# Designing a minibinder for an ASCH domain-containing protein

A glycine lies in one strand of the target site, and having no side chain, it leaves its backbone open to a partner. The target is an ASCH domain-containing protein from unclassified Klosneuvirinae, and the partner is a 78-residue minibinder. Every structure here, and every verdict on whether binding rises, falls or holds, is computed rather than measured.

Target sequence: MDEKFQIHTMGVDERWFDAIACGKKTVEGRKWTETKKEIKVGDRIEFSFLEKKVVAVVMKINVYQGENALDKYIIGETLEKILPGVDTLEEARKIYLACLGKKGASEEEQMKSIDEIGMVGFHIAKI

Starting binder: MEELKRRYLRRIDKADDKQELIDVVEQLASEVLAVARRGRRAIRRILRRLRLELYRDDREDMYDHVVRALKRFVRSMP

Predicted complex (target, then binder):
């Protein structure tokens, strides 16, 4: 087999690093920006928190676009897979906006910006 | 090295959310530490501090501080 794969580095907060490392968090969510569109099924993501590393294979890629893209992503992927231990859509939204929200923008503007860009769920299998 | 500097300065300029800066710091650390022949501990310490400052999400000027410090770090690389 001559197929190649790429290795992508992603930083994650300690809570979510630990959830990935123990296998509870199986979906990583990001804005569907140009660089994220380069990630393909079969690629590796190396998740980093400071000096800690865990590598996972991208198994499936789901994209959520248009009106209410963040909420579509949260509902579509489920809290259990994206943010284990978080029990409500409202708290999940807050968590994602703290990281992915456009700096200096209101919550409403941040949601609209995500609607324009889209959300992507990378389904990952820890190596 | 000059292409790596140019690439990361562009990424810092384009970043407009906290997660983008976190990714920049981790990716830069990975690339720089893979080729560094000396100063690895200092490089790790600087980049660790910048990451931890990003987690201090309680001040509106922290993002801009990290952007400036990260640019300074990138420009100073040999």
């Amino acid at each position: 087999m001559d197929e190649k794969f790429q290795i992508h580095t992603m930083g994650v907060d300690e809570r979510w690093f630990d959830a990935i490392a123990c296998g509870k968090k199986t979906v990583e969510g990001r804005k569907w920006t140009e660089t994220k569109k380069e990630i393909k099924v079969g690629d590796r993501i190396e998740f980093s928190f400071l000096e800690k590393k865990v590598v996972a294979v991208v198994m499936k890629i789901n994209v959520y676009q248009g009106e209410n893209a963040l909420d579509k992503y949260i509902i579509g992927e489920t809290l259990e897979k994206i943010l284990p231990g978080v029990d409500t859509l409202e708290e999940a939204r807050k968590i994602y906006l703290a990281c992915l929200g456009k700096k200096g923008a209101s919550e409403e503007e941040q949601m609209k910006s995500i609607d324009e860009i889209g959300m992507v769920g990378f389904h990952i299998a820890k190596i | 090295m000059e292409e790596l500097k140019r690439r990361y300065l562009r990424r810092i300029d384009k970043a407009d959310d906290k997660q983008e800066l976190i990714d920049v710091v981790e990716q830069l650390a990975s690339e720089v530490l893979a080729v560094a022949r000396r100063g690895r501990r200092a490089i790790r310490r600087i980049l660790r501090r910048l990451r931890l400052e990003l987690y201090r999400d309680d001040r509106e000027d922290m993002y801009d501080h990290v952007v400036r410090a990260l640019k300074r770090f990138v420009r100073s690389m040999p």

The binder's helix 2 lies across that glycine, target Gly11. The preceding loop meets target Lys31, and helix 3 covers target Phe49 and Leu50. Below, residues belong to the binder unless marked as the target's.

## Candidate 1

Q: Do glutamate 26 to arginine and tyrosine 63 to aspartate undermine the starting design's predicted binding?

A: Yes, severely. Glu26 in helix 2 originally rests on target Ser48, and Tyr63 in helix 4 on target Lys103. With both replaced, the binder cannot be placed reliably, so its new contacts are unknown.

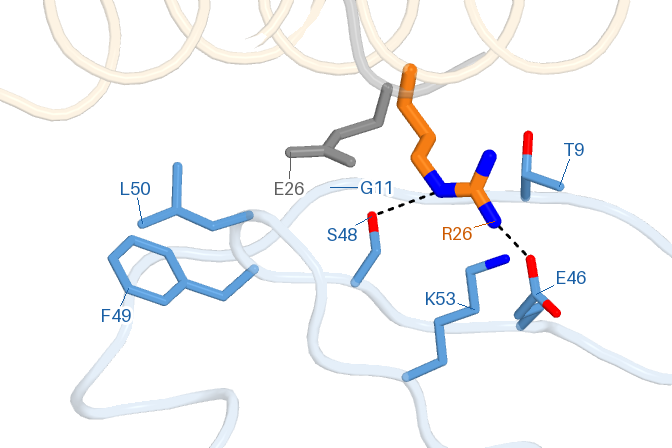
Glutamate 26 to arginine, with the old side chain gray, the new one orange, and target residues including Ser48 and Leu50 blue. Here and below, any dashes link polar atoms that lie close in one sampled model; the description keeps to bonds found in a majority of the models.

## Candidate 2

Q: Do serine 30 to asparagine and arginine 51 to methionine give the target a stronger predicted partner?

A: Yes, a stronger one, and it becomes the best design so far. In helix 2, Ser30 has no lasting contact, whereas the longer Asn30 hydrogen-bonds to target Thr9, Glu46 and Lys53. In helix 3, Met51 takes over arginine's contact with target Leu50. The new bonds plausibly help, though neither replacement is tested alone.

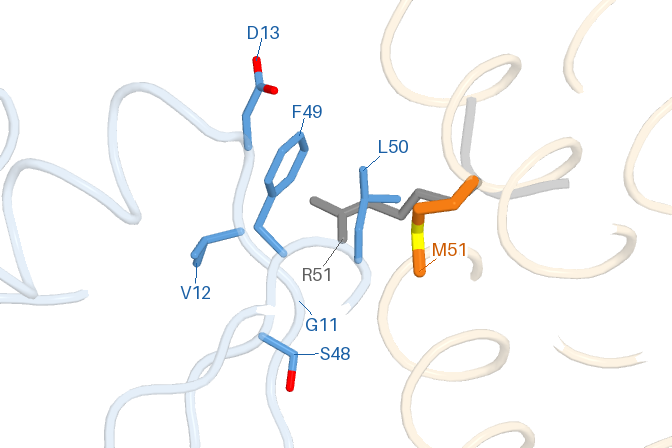
Arginine 51 to methionine, near target Phe49 and Leu50.

## Candidate 3

Q: With lysine 18 to serine, glutamine 19 to glutamate and arginine 48 to alanine, does the binder lose predicted affinity?

A: Yes, a great deal. Early in helix 2, Ser18 trades packing against target Cys99 for a hydrogen bond to target Lys103. Glu19 gains salt bridges to target Arg30 and Lys36 but, lacking glutamine's hydrogen donor, loses the bond to target Gly11's backbone. Ala48 in helix 3 scarcely reaches target Leu50, and Gln27 releases target Thr9. The added charge pairs apparently cannot cover the losses.

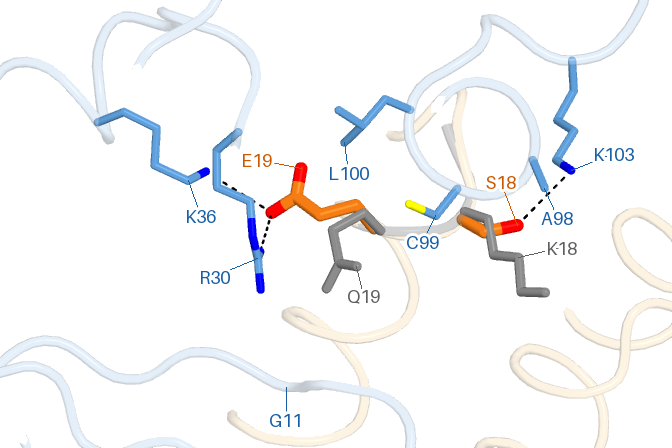
Glutamine 19 to glutamate and lysine 18 to serine, near target Gly11, Arg30 and Cys99.

## Candidate 4

Q: Do aspartate 17 to isoleucine and glutamine 27 to asparagine hurt or help modelled binding?

A: They hurt badly. In the loop, Ile17 still touches target Leu100 but has no charge to pair with target Lys31. The shorter Asn27 in helix 2 loses the bond to target Thr9's backbone. The binder shifts, and Asn30 parts from target Thr9 and Glu46.

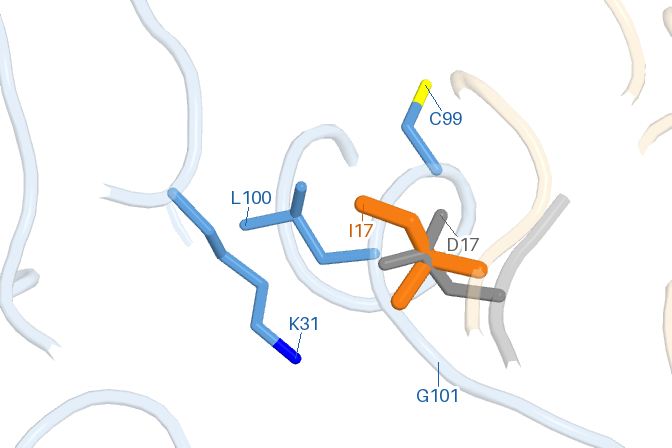
Aspartate 17 to isoleucine, near target Lys31 and Leu100.

## Candidate 5

Q: Do aspartate 23 to alanine and arginine 48 to glutamine make a better predicted binder than the best design so far?

A: No, a far poorer one. Asp23 in helix 2 both bonds to target Gly11's backbone and pairs with target Arg30, and alanine does neither. That loss probably outweighs the hydrogen bond that Gln48 gains to target Glu51.

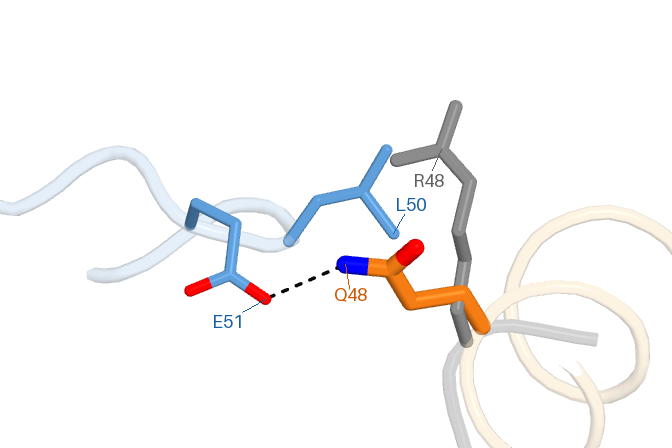
Arginine 48 to glutamine, near target Leu50 and Glu51.

## Candidate 6

Q: Do leucine 52 to methionine and glutamate 60 to glutamine undermine what the best design so far does well?

A: No, predicted binding keeps pace, though neither is carried forward. Met52 in helix 3 touches target Phe49 as well as leucine's partner, target Leu50. Gln60, in a loop, newly reaches target Lys103 and the backbone of target Gly104. Asn30 loses its bond to target Glu46, perhaps offsetting these gains.

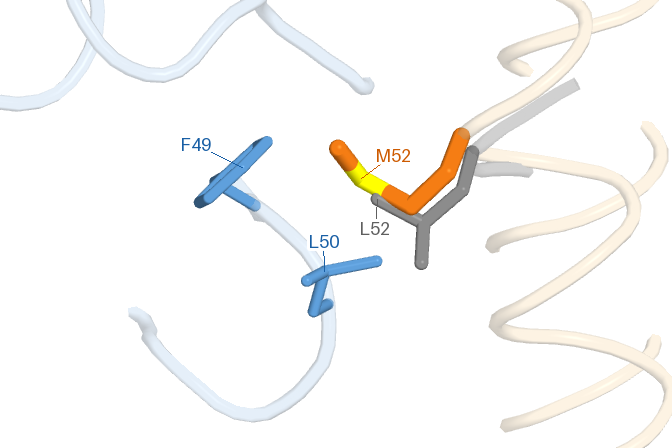
Leucine 52 to methionine, near target Phe49 and Leu50.

## Candidate 7

Q: Do isoleucine 22 to leucine, asparagine 30 to alanine and methionine 51 to arginine give the target a stronger predicted partner?

A: No, a weaker one. Leu22 in helix 2 stays against target Gly11, and Arg51 against target Leu50. Ala30 forfeits the bonds to target Thr9, Glu46 and Lys53, which is the likeliest cause.

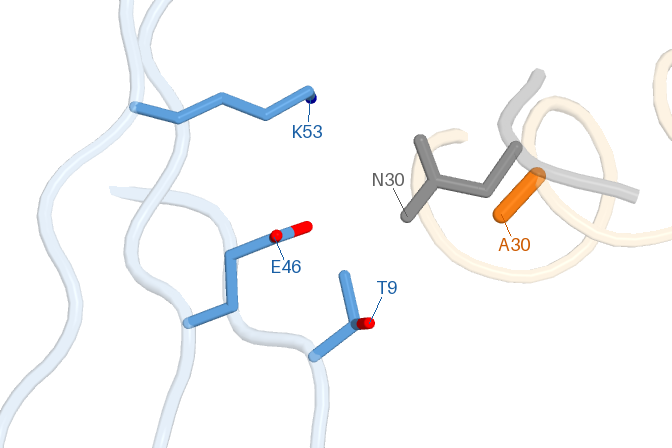
Asparagine 30 to alanine, near target Thr9, Glu46 and Lys53.

## Candidate 8

Q: With aspartate 16 to glutamate, valine 24 to isoleucine and tyrosine 63 to phenylalanine, is predicted affinity lost?

A: No, it rises, and all three are kept. Glu16 in the loop retains contacts with target Lys102 and Lys103 but gives up a salt bridge to target Lys31. Position 24 in helix 2 has no stable target contact either way, and Phe63 meets target Lys103 as tyrosine does. These contacts do not explain the gain.

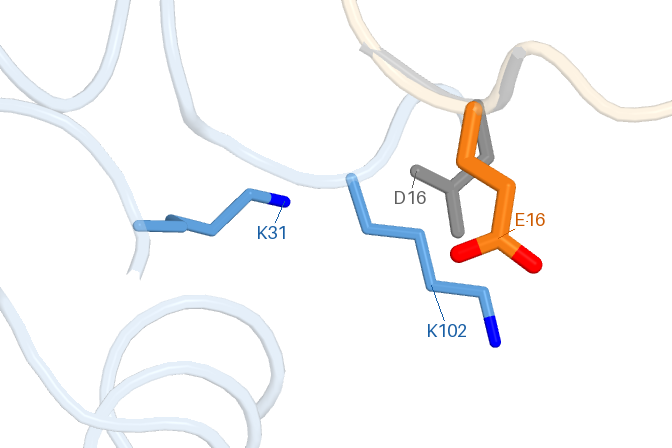
Aspartate 16 to glutamate, near target Lys31 and Lys102.

## Candidate 9

Q: Do valine 25 to methionine and histidine 65 to serine hurt or help computed binding?

A: They help, and both join the best design so far. Neither position 25 in helix 2 nor 65 in helix 4 steadily touches the target, before or after. The benefit may come through the binder's own fold.

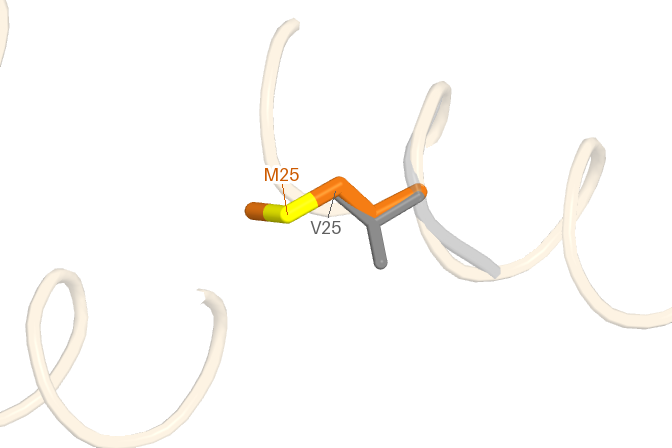
Valine 25 to methionine, with no target residue near enough to draw.

## Candidate 10

Q: Is the version with aspartate 17 to glutamine and isoleucine 22 to threonine expected to bind better?

A: No, far worse, and no dependable bound arrangement emerges. Glutamine removes the charge facing target Lys31, while threonine puts a smaller, polar group where isoleucine covers target Gly11. Either could be responsible.

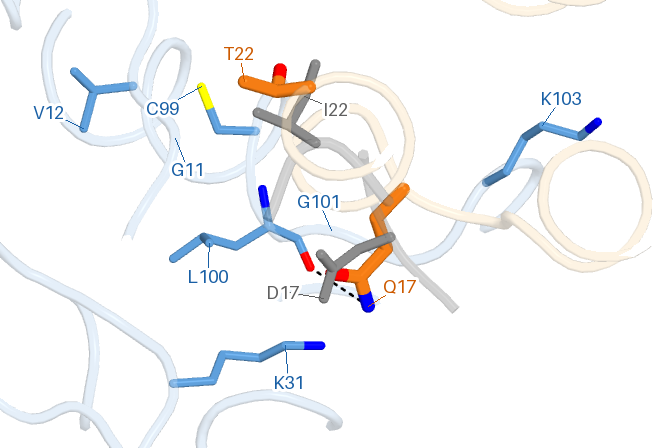
Aspartate 17 to glutamine and isoleucine 22 to threonine, near target Lys31 and Gly11.

## Candidate 11

Q: Do aspartate 17 to glutamine and glutamate 26 to isoleucine undermine predicted binding?

A: Yes, greatly. Gln17 stays against target Leu100 without the salt bridge to target Lys31. Ile26 still meets target Ser48, but its hydrocarbon side chain cannot make the bond that Glu26 now forms with target Leu50's backbone. Lys18 and Asn30 also lose hydrogen bonds.

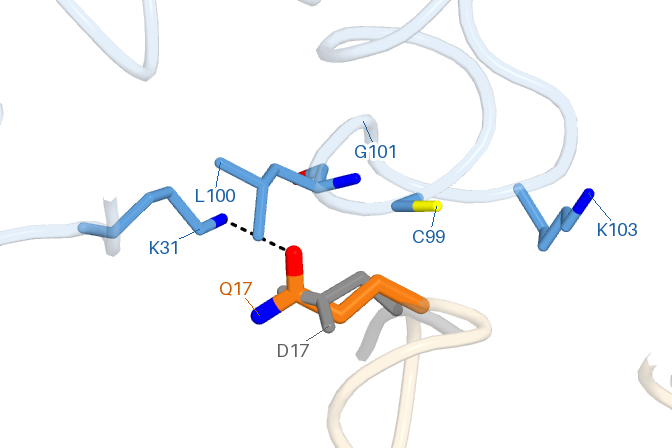
Aspartate 17 to glutamine, near target Lys31 and Leu100.

## Candidate 12

Q: Do leucine 52 to tyrosine and tyrosine 55 to phenylalanine offer the target a stronger modelled partner?

A: No, a much weaker one. In the best design so far, Tyr55 in helix 3 bonds to the backbone of target Val12 and Asp13. Phe55 lacks the hydroxyl and merely rests on target Asp13. Tyr52 adds target Phe49 to its contact with target Leu50, apparently too little to compensate.

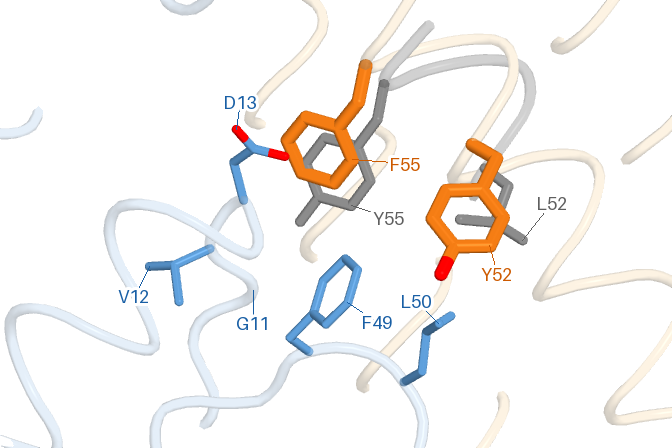
Tyrosine 55 to phenylalanine and leucine 52 to tyrosine, near target Val12, Asp13 and Phe49.

## Candidate 13

Q: With isoleucine 22 to phenylalanine and aspartate 23 to tyrosine, does predicted affinity fall?

A: Yes, steeply, and the binder's position becomes uncertain. Two large rings may crowd the close approach to target Gly11, and tyrosine lacks the charge that pairs Asp23 with target Arg30.

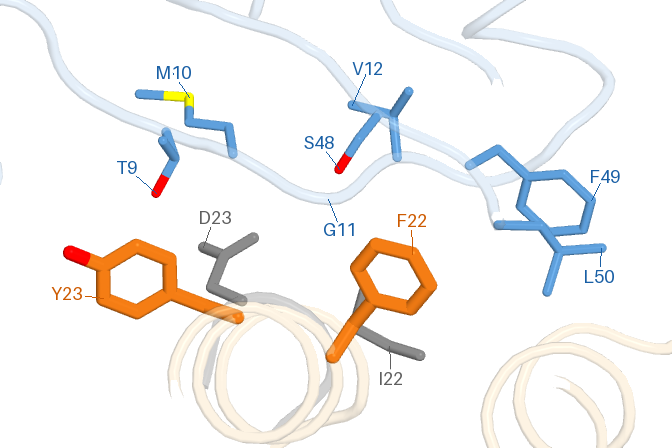
Isoleucine 22 to phenylalanine and aspartate 23 to tyrosine, near target Met10, Gly11 and Val12.

## Candidate 14

Q: Do aspartate 17 to glutamate and isoleucine 22 to valine hurt or help modelled binding?

A: They hurt greatly. Glu17 keeps the salt bridge to target Lys31, and Val22 still touches target Gly11. However, Gln19 loses packing against target Cys99, and Gln27 and Asn30 lose bonds to target Thr9. Side-chain length may govern how the whole helix sits.

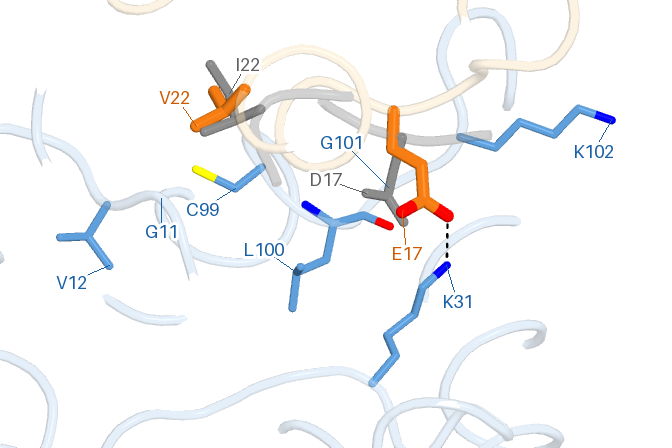
Aspartate 17 to glutamate and isoleucine 22 to valine, near target Lys31 and Gly11.

## Candidate 15

Q: Do glutamate 16 to glutamine, lysine 18 to valine and glutamate 26 to histidine make a better predicted binder?

A: No, a poorer one. Gln16 and His26 preserve the existing contacts, and His26 adds target Gly11. Val18 keeps the backbone bond to target Cys99 but not the packing, and loop residue Asp57 loses a salt bridge to target Lys103. Those losses may explain the decline.

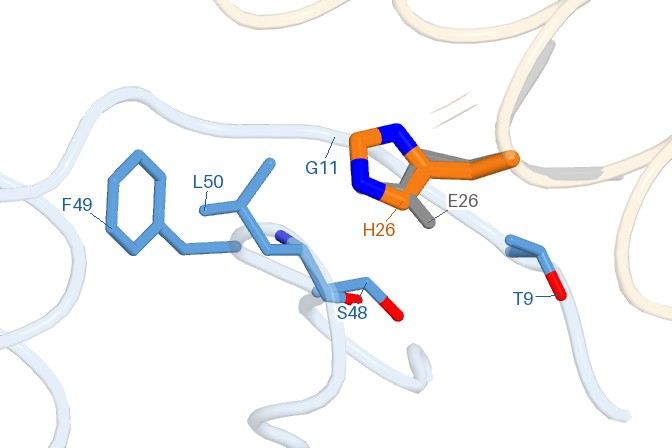
Glutamate 26 to histidine, near target Gly11, Ser48 and Leu50.

## Candidate 16

Q: Do glutamine 19 to asparagine, arginine 48 to glutamine and leucine 52 to methionine undermine computed binding?

A: Yes, severely. The shorter Asn19 misses target Gly11's backbone, and Glu26 and Asn30 also lose hydrogen bonds. Gln48 and Met52 both stay against target Leu50, so suspicion falls on position 19, without proof.

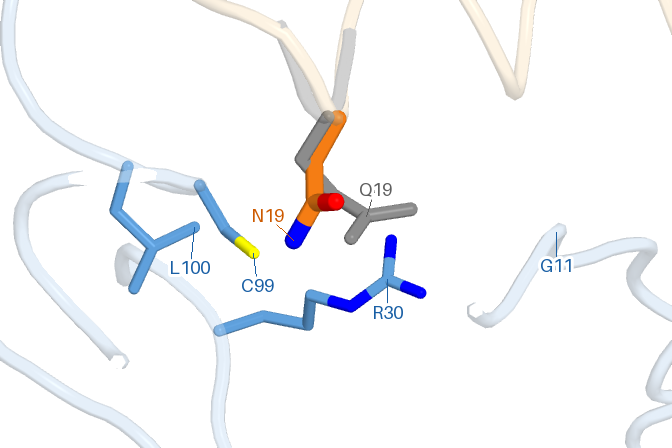
Glutamine 19 to asparagine, near target Gly11, Arg30 and Cys99.

## Candidate 17

Q: Do lysine 18 to glutamate, arginine 44 to lysine and methionine 51 to isoleucine give the target a stronger predicted partner?

A: No, a far weaker one. Glu18 stops packing against target Cys99 and pairs with target Lys103, seemingly at Asp57's expense. In helix 3, position 44 only grazes target Glu51 either way, while branched Ile51 largely loses hold of target Leu50.

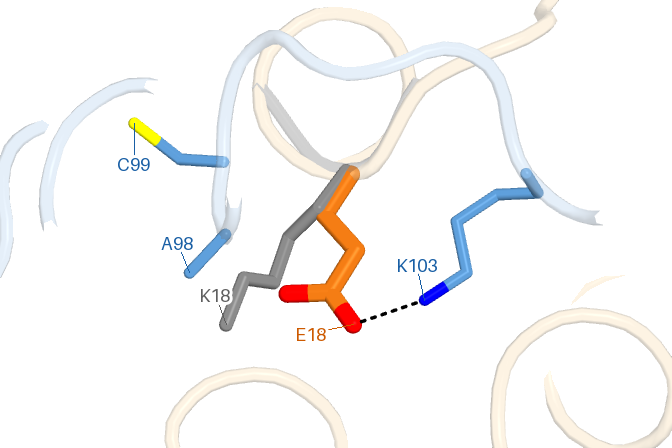
Lysine 18 to glutamate, near target Cys99 and Lys103.

## What the target wants

The best design overall is candidate 9, predicted to bind far better than the start. It carries Glu16, Ile24, Met25, Asn30, Met51, Phe63 and Ser65.

Its sequence: MEELKRRYLRRIDKAEDKQELIDIMEQLANEVLAVARRGRRAIRRILRRLMLELYRDDREDMFDSVVRALKRFVRSMP

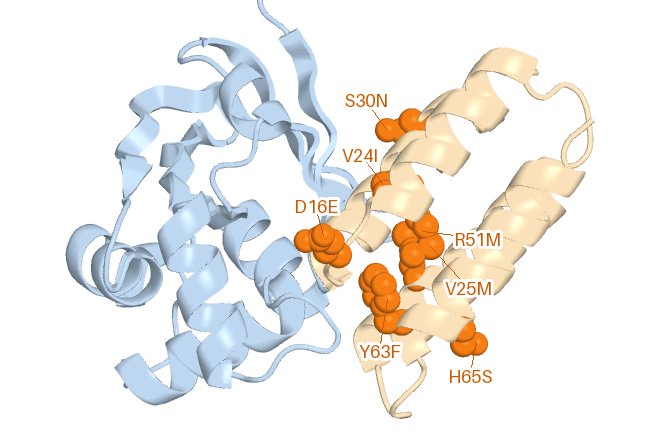
The whole final complex, with the target pale blue, the binder pale orange and side chains that differ from the start as orange spheres.

Because the replacements come in groups, preferences at single positions are inferences. The predictions favor polar side chains that reach the target's backbone: Gln19 and Asp23 at target Gly11, Glu26 at target Leu50, Gln27 at target Thr9, and Tyr55 at target Val12 and Asp13. They also favor an amide at position 30, and aspartates at 17 and 23 opposite target Lys31 and Arg30, respectively.

For packing, they favor Ile22 over target Gly11, Lys18 against target Cys99, an aromatic ring at 63 beside target Lys103, and the nonpolar portions of Arg48, Met51 and Leu52 around target Leu50. They argue against removing either aspartate's charge, putting rings at both 22 and 23, changing side-chain length at 17, 19 or 27, and trading established contacts for new salt bridges.